We start with a nanobody of 119 residues, set against a response regulator from Pseudomonadota.

The target: MAVKVMIVDDSFMMRMLIADVVKADPDLSVVGDADNGKTAMDRVAGFAPDVVLLDIEMPVMDGLETLKRLKLASRAKVIIVSSVAQVGSPQAMEARRLGAFDVIAKPSGAMSLDLKEKRGSEIVRAVRKAAGLPA

The starting binder: EVQLVESGGGLVKPGGSLRLSCAASGFTISSNDDFWFRQAPGKEREFVSAISKKGIQKYADSVKGRFTISRDNAKNSLYLQMNSLRAEDTAVYYCVTEESHSSKDVQYWGQGTLVTVSS

Folding the sequences together gives this model.
Amino acid sequence: MAVKVMIVDDSFMMRMLIADVVKADPDLSVVGDADNGKTAMDRVAGFAPDVVLLDIEMPVMDGLETLKRLKLASRAKVIIVSSVAQVGSPQAMEARRLGAFDVIAKPSGAMSLDLKEKRGSEIVRAVRKAAGLPA
Amino acid sequence: EVQLVESGGGLVKPGGSLRLSCAASGFTISSNDDFWFRQAPGKEREFVSAISKKGIQKYADSVKGRFTISRDNAKNSLYLQMNSLRAEDTAVYYCVTEESHSSKDVQYWGQGTLVTVSS
């Protein structure tokens, strides 16, 4: 049974590219997405994901607030994937404090098409670890 | 001011073709990722097609093989060639551009152009 992944990111292109990367792994499945934290909270119970890939910089409800709420409302492991989550950044440190399983830096939406080559394997490896699969 | 103006919608019979145009102003069309979305009456907006800054094209499964996205940089315009049209393609079609900033992405939407596929 495939690991259920939900993608939360405000970029149309980024959600599509991350979905392609996840779908390329036969042990993983994309069960839904959302374009902000509020919509993510509205949909997470219905999608019942095992792992949530979560951006920080989003309108309406940002990813750090969403992470906090997900830790209370869902059993899903949360992996932060964001341009503002560089090693040592305040955002990366706060995400880890709030209980993110992992924090992965990405280029901004302008760099989204390179995701498959450079960040795709990192994302898949993190999802597999979060789900207890061989990385 | 970023503006997107769609045109080329209309009434067409099943099996027919239409070409939608989207004239961009206030930015360079090739500097962004660009999209067509559509919304049928009573339904949510849905993705139709995208073309990246680097020219990589993506399509919804429902339109693959029938629709083609393209840009003309000299005219600063985005296009959607729609062939083999079906009744379920009836919708308002929106041109969308996604502008990347250092901390967020911003989407701009056109006003839409209506495509009606009916015998």

Every structure and binding change here is computed, with nothing measured at the bench. Numbering runs sequentially along each chain, without an antibody scheme.

The binder sits over a hydrophobic helical patch formed by the target's F12, M13 and M16. Its F35, in CDR1, spans that patch, while its F37, V96, Q107 and W109 gather around target F12. Polar contacts line the edges: binder E98 hydrogen-bonds to target S11, and binder K58 forms a salt bridge with target D20. This is our first working design, and each step edits the best design so far.

## Step 1: position 50

Grafting A to W at position 50 onto the working design greatly loosens its predicted grip. This CDR2 alanine just grazes the target's M13 and M16, and with tryptophan the binder cannot be placed reliably. There is probably no room for so large a ring, and we keep alanine.

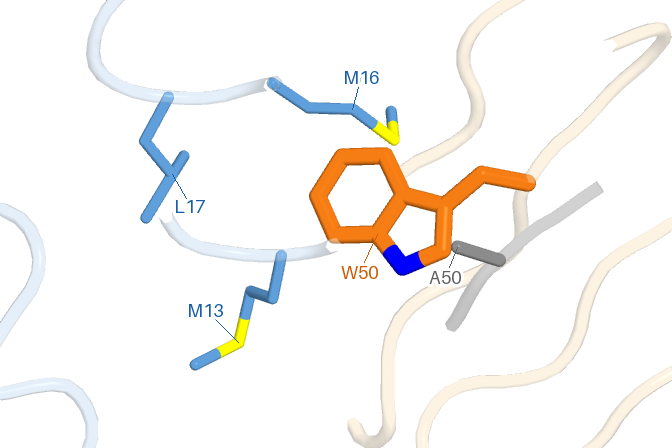
A to W at position 50, with the old side chain gray, the new one orange and target M13, M16 and L17 blue. Here and below, any dashes link polar atoms that lie close in one sampled model; some don't hold up in repeat predictions, and the text doesn't count them.

## Step 2: position 35

F to L at position 35 is predicted to reduce affinity sharply. The phenylalanine lies against target F12, M13 and M16, whereas the leucine variant finds no convincing fit. Leucine is also hydrophobic, so the ring's broad, flat face seems to matter. F35 stays.

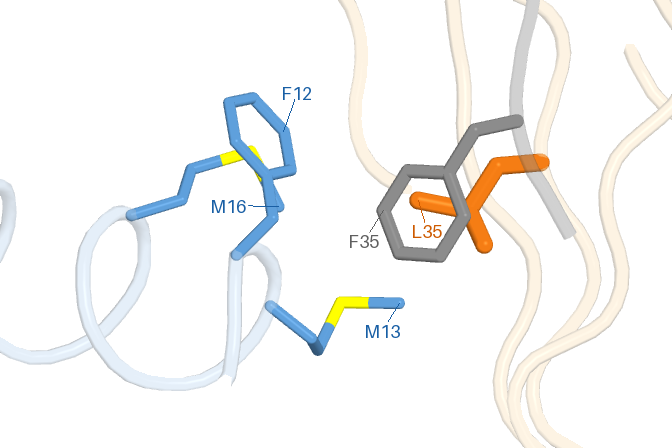
F to L at position 35, beside target F12, M13 and M16.

## Step 3: positions 53 and 107

K to I at position 53 with Q to L at position 107: the prediction is unfavorable. Binder K53 rests on target A110, and binder Q107 hydrogen-bonds to the backbone of target D10. Leucine's side chain cannot make that bond, but the variant's placement is uncertain and either edit could be responsible. Both are dropped.

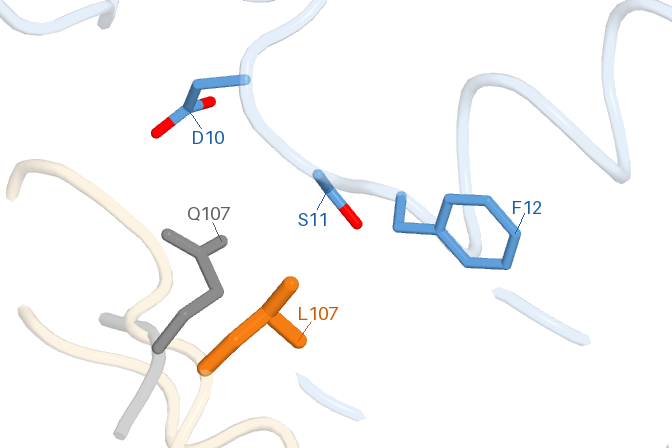
Q to L at position 107, near target D10, S11 and F12.

## Step 4: position 54

If we change K to D at position 54, binding is expected to improve. The CDR2 lysine brushes target D114, while the aspartate lightly meets target A110, S112 and L113. A shorter side chain may suit this edge, though such faint contacts do not really explain the gain. D54 joins the working design.

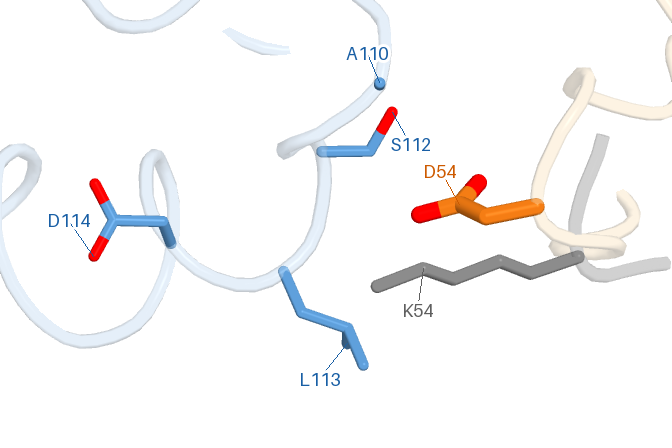
K to D at position 54, with target A110, S112, L113 and D114.

## Step 5: positions 98 and 104

E to W at position 98 with K to E at position 104 severely weakens predicted binding. Binder E98 hydrogen-bonds to target S11 and the backbone of F12 and M13, where a helix begins and a carboxylate is naturally welcome. Tryptophan cannot reproduce that, and binder E104 would bring negative charge near target D10 and E57. Either might explain why no clear arrangement emerges, and we keep neither.

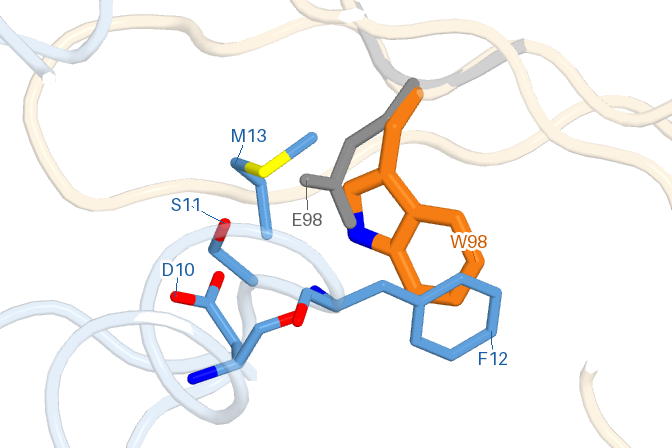
E to W at position 98, overlaid on the earlier pose beside target D10, S11, F12 and M13.

## Step 6: position 104

Putting K to G at position 104 into the working design leaves its modelled grip about the same. Both residues only skim target D10 and E57, suggesting that this CDR3 side chain contributes little here. With no gain, lysine remains.

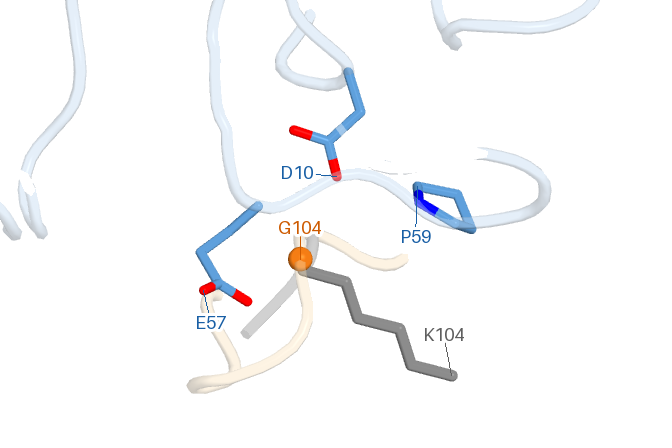
K to G at position 104, near target D10, E57 and P59.

## Step 7: positions 51 and 102

I to V at position 51 with S to P at position 102 is predicted to cut affinity substantially. Position 51 loses its faint touch on target M13, and position 102 trades a glancing contact with target E57 for a backbone hydrogen bond to target S83. Proline may constrain CDR3 awkwardly, or valine may disturb CDR2, but the contacts do not settle it. We discard both.

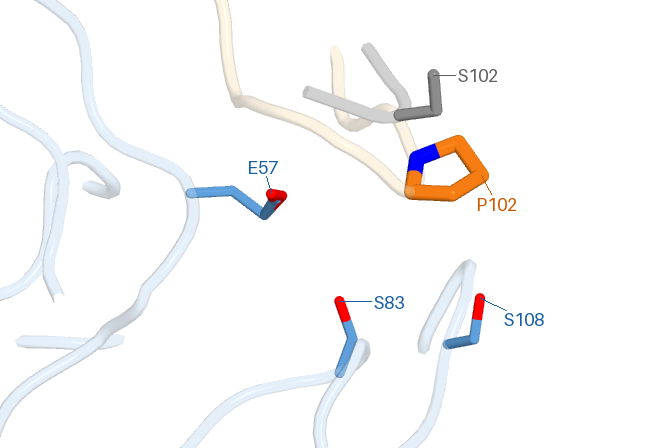
S to P at position 102, with target E57, S83 and S108.

## Step 8: position 102

S to A at position 102: essentially no predicted effect. Alanine grazes target E57 as serine does, so the hydroxyl looks dispensable. Elsewhere, binder S52 settles against target M13 and binder D54 gains a hydrogen bond to target S112, without a clear benefit. We stay with serine.

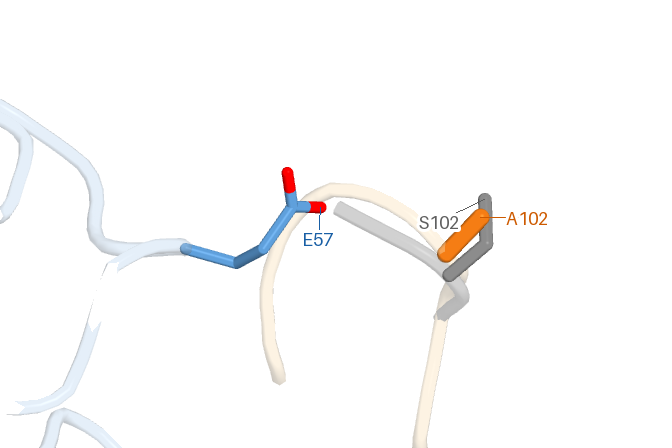
S to A at position 102, beside target E57.

## Step 9: positions 53 and 98

With K to D at position 53 and E to M at position 98, binding is expected to be badly compromised. Binder K53 now only brushes target A110, while binder E98 holds the start of the target helix. Methionine cannot replace those hydrogen bonds, which makes it a suspect, but the edits come together and yield no dependable structure. Neither carries forward.

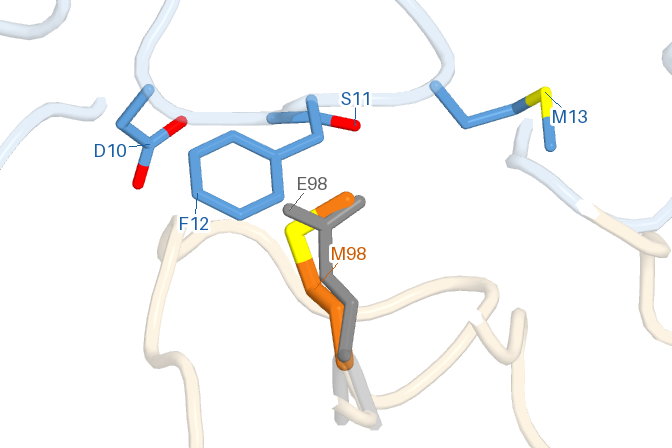
E to M at position 98, overlaid on the earlier pose with target D10, S11, F12 and M13.

## Step 10: positions 102 and 103

S to I at position 102 with S to T at position 103 greatly weakens computed binding. Both serines lightly touch target E57, with binder S103 also reaching target M58, and the variant has no trustworthy placement. Those slight contacts do not explain the loss, though added bulk at neighboring positions might reshape CDR3. The serines remain.

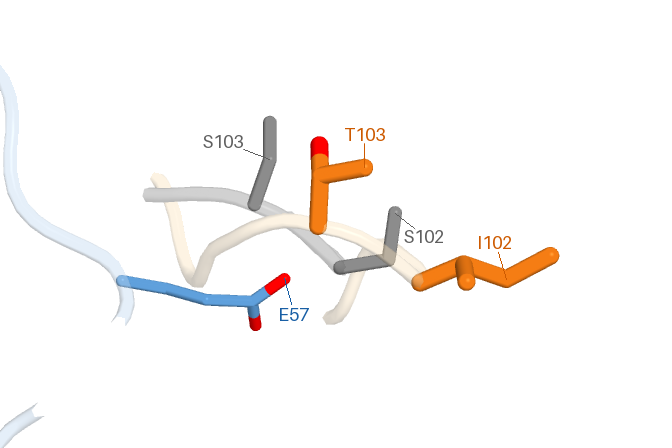
S to I at position 102 and S to T at position 103, near target E57.

## Step 11: position 52

Introducing S to Y at position 52 loosens the predicted grip dramatically. This CDR2 serine sits at the fringe of target M13 and S112, and with tyrosine the complex is left unresolved. The ring probably crowds a narrow space, so we retain serine.

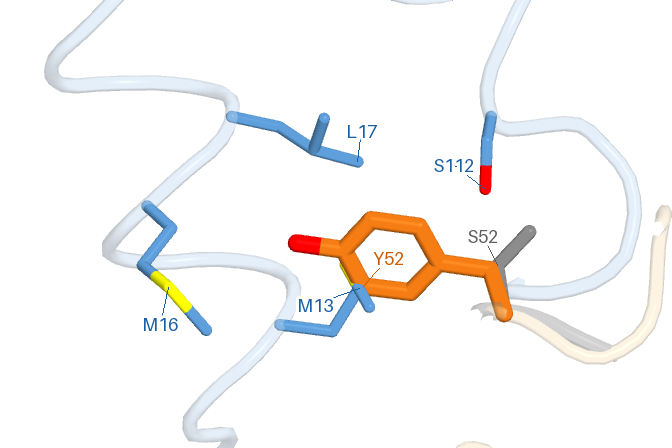
S to Y at position 52, overlaid on the earlier pose among target M13, M16, L17 and S112.

## Step 12: position 33

D to K at position 33 is predicted to reduce affinity steeply. The CDR1 aspartate nestles against target M13, but the lysine variant cannot be positioned with confidence. Extra length or reversed charge could each be at fault. D33 stays.

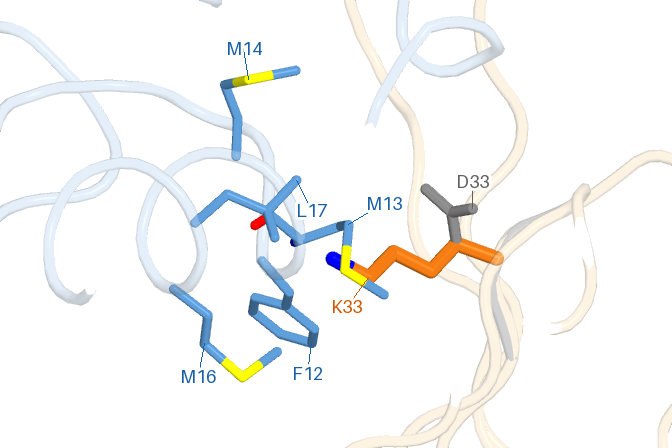
D to K at position 33, overlaid on the earlier pose near target F12, M13, M14, M16 and L17.

## Step 13: position 33 again

D to V at position 33: strongly unfavorable in the prediction. Valine might seem a natural partner for target M13, yet the aspartate's contact gives way to an uncertain complex. Hydrophobicity apparently is not enough, and aspartate's shape or polarity may support the binder's loop. We keep it again.

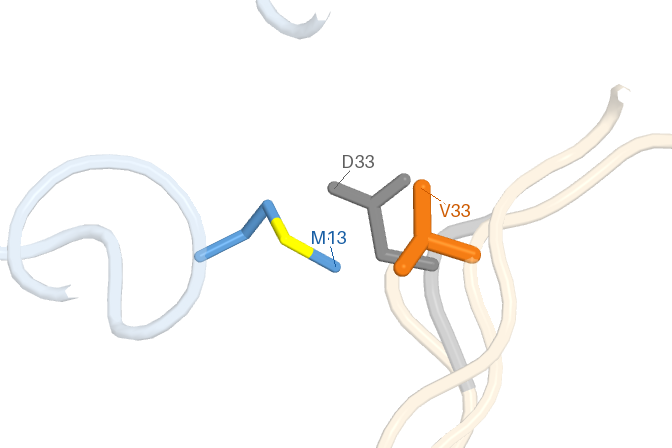
D to V at position 33, beside target M13.

## Step 14: positions 56 and 105

If we make I to W at position 56 and D to A at position 105, binding is expected to improve. In CDR2, isoleucine leans on target S112, whereas tryptophan reaches target M13, L17 and K116, extending the hydrophobic contact.

In CDR3, alanine removes a negative charge close to target D9 and D10. It keeps the backbone hydrogen bond to D10 and fits against D10 and S11. Elsewhere, binder S52 and K58 gain contact with target M13 and M16 respectively, and binder D54 hydrogen-bonds to target S112. Better packing and less repulsion are both plausible, and we cannot divide the credit. Both edits enter the working design.

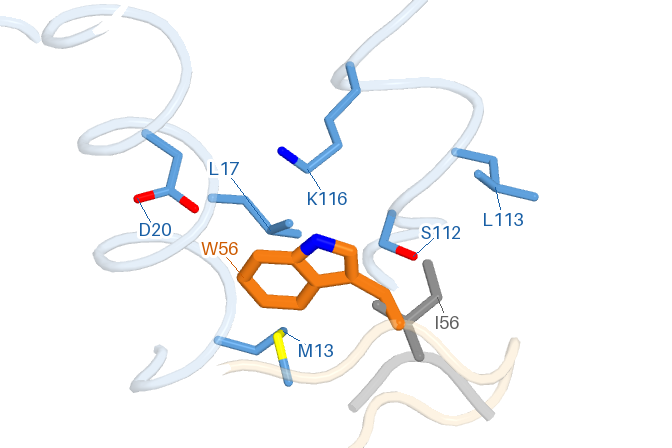
I to W at position 56, with target M13, L17, D20, S112, L113 and K116.

## Step 15: positions 33 and 56

D to A at position 33 with W to R at position 56 weakens predicted binding. Alanine still contacts target M13, while arginine swaps tryptophan's packing for a salt bridge to target E117. Binder S52 shifts from target M13 to L113, and binder D54 loses its bond to target S112. The salt bridge may be poor compensation, although alanine could share the blame. We adopt neither.

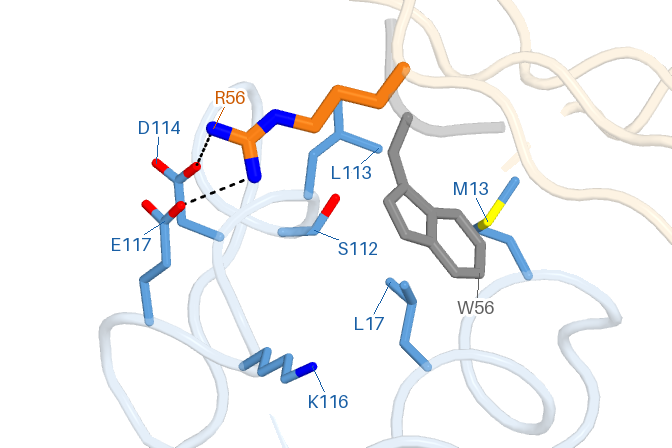
W to R at position 56, among target residues including M13, L17, K116 and E117.

## Step 16: positions 98 and 105

Grafting on E to D at position 98 and A to R at position 105 greatly loosens the modelled grip, leaving no reliable arrangement. Aspartate keeps the charge but may fall short of glutamate's partners, target S11, F12 and M13. Arginine may also crowd the spot where alanine meets target D10 and S11. Both edits are set aside.

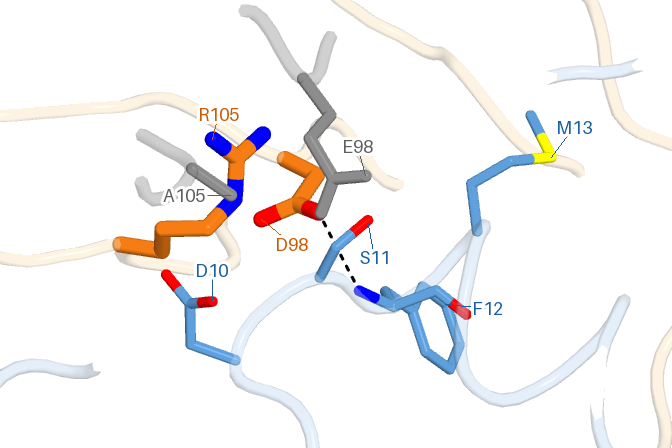
E to D at position 98 and A to R at position 105, near target D10, S11, F12 and M13.

## Step 17: position 102

S to T at position 102 is predicted to roughly preserve affinity. Neither residue keeps a consistent contact with the target, so an extra methyl group seems easily tolerated. The working design keeps serine.

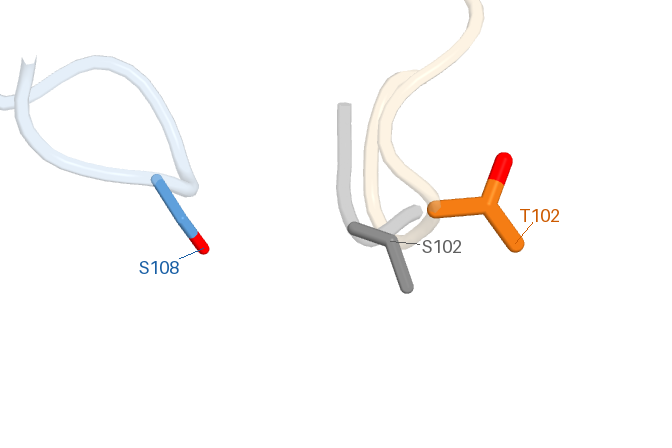
S to T at position 102, with target S108.

## Step 18: positions 103 and 104

S to N at position 103 with K to Y at position 104: no appreciable predicted effect. Both positions stay against target E57, while asparagine adds a hydrogen bond to target S83 and tyrosine spreads onto target M58 and P59. Extra contacts need not bring a gain, and we leave both edits behind.

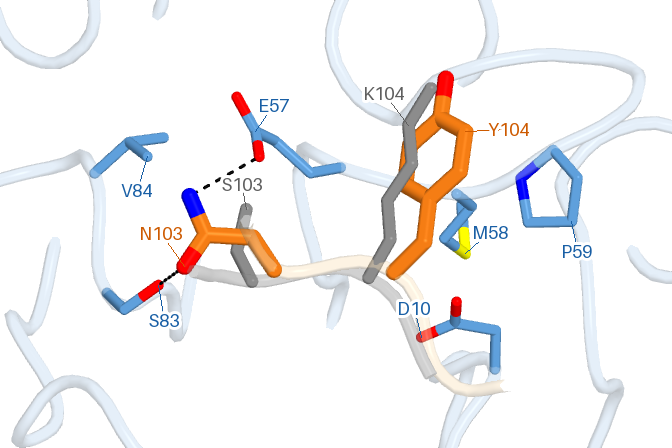
S to N at position 103 and K to Y at position 104, near target residues including E57, M58, P59 and S83.

## What this target wants

The best design carries K to D at position 54, I to W at position 56 and D to A at position 105. It is predicted to bind far better than the start, with moderate confidence in the modelled interface.

Its sequence: EVQLVESGGGLVKPGGSLRLSCAASGFTISSNDDFWFRQAPGKEREFVSAISKDGWQKYADSVKGRFTISRDNAKNSLYLQMNSLRAEDTAVYYCVTEESHSSKAVQYWGQGTLVTVSS

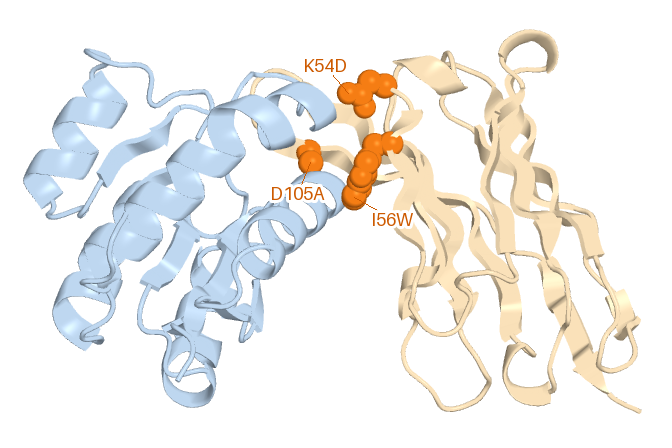
The final complex, with the target pale blue, the binder pale orange and the changed side chains as orange spheres.

The predictions favor aromatic cover for the target's F12, M13, M16 and L17, with binder F35 at the center and F37, F47, W56 and W109 around it. At the binder's polar edges, they favor glutamate at 98 to meet the start of the target helix and aspartate at 54 beside target S112. Binder K58 and Q107 supply further polar links. A small, neutral residue at 105 appears to suit the target's acidic D9 and D10, though its benefit is seen only together with W56.

On the binder, the predictions argue against large rings at 50 and 52, leucine at 35, and lysine or valine at 33. Replacing E98 looks risky, as does proline or isoleucine at 102, although that evidence comes from paired edits. Several other changes from 102 to 104 are tolerated without helping, so the predictions favor attention to the close fit around the hydrophobic helix.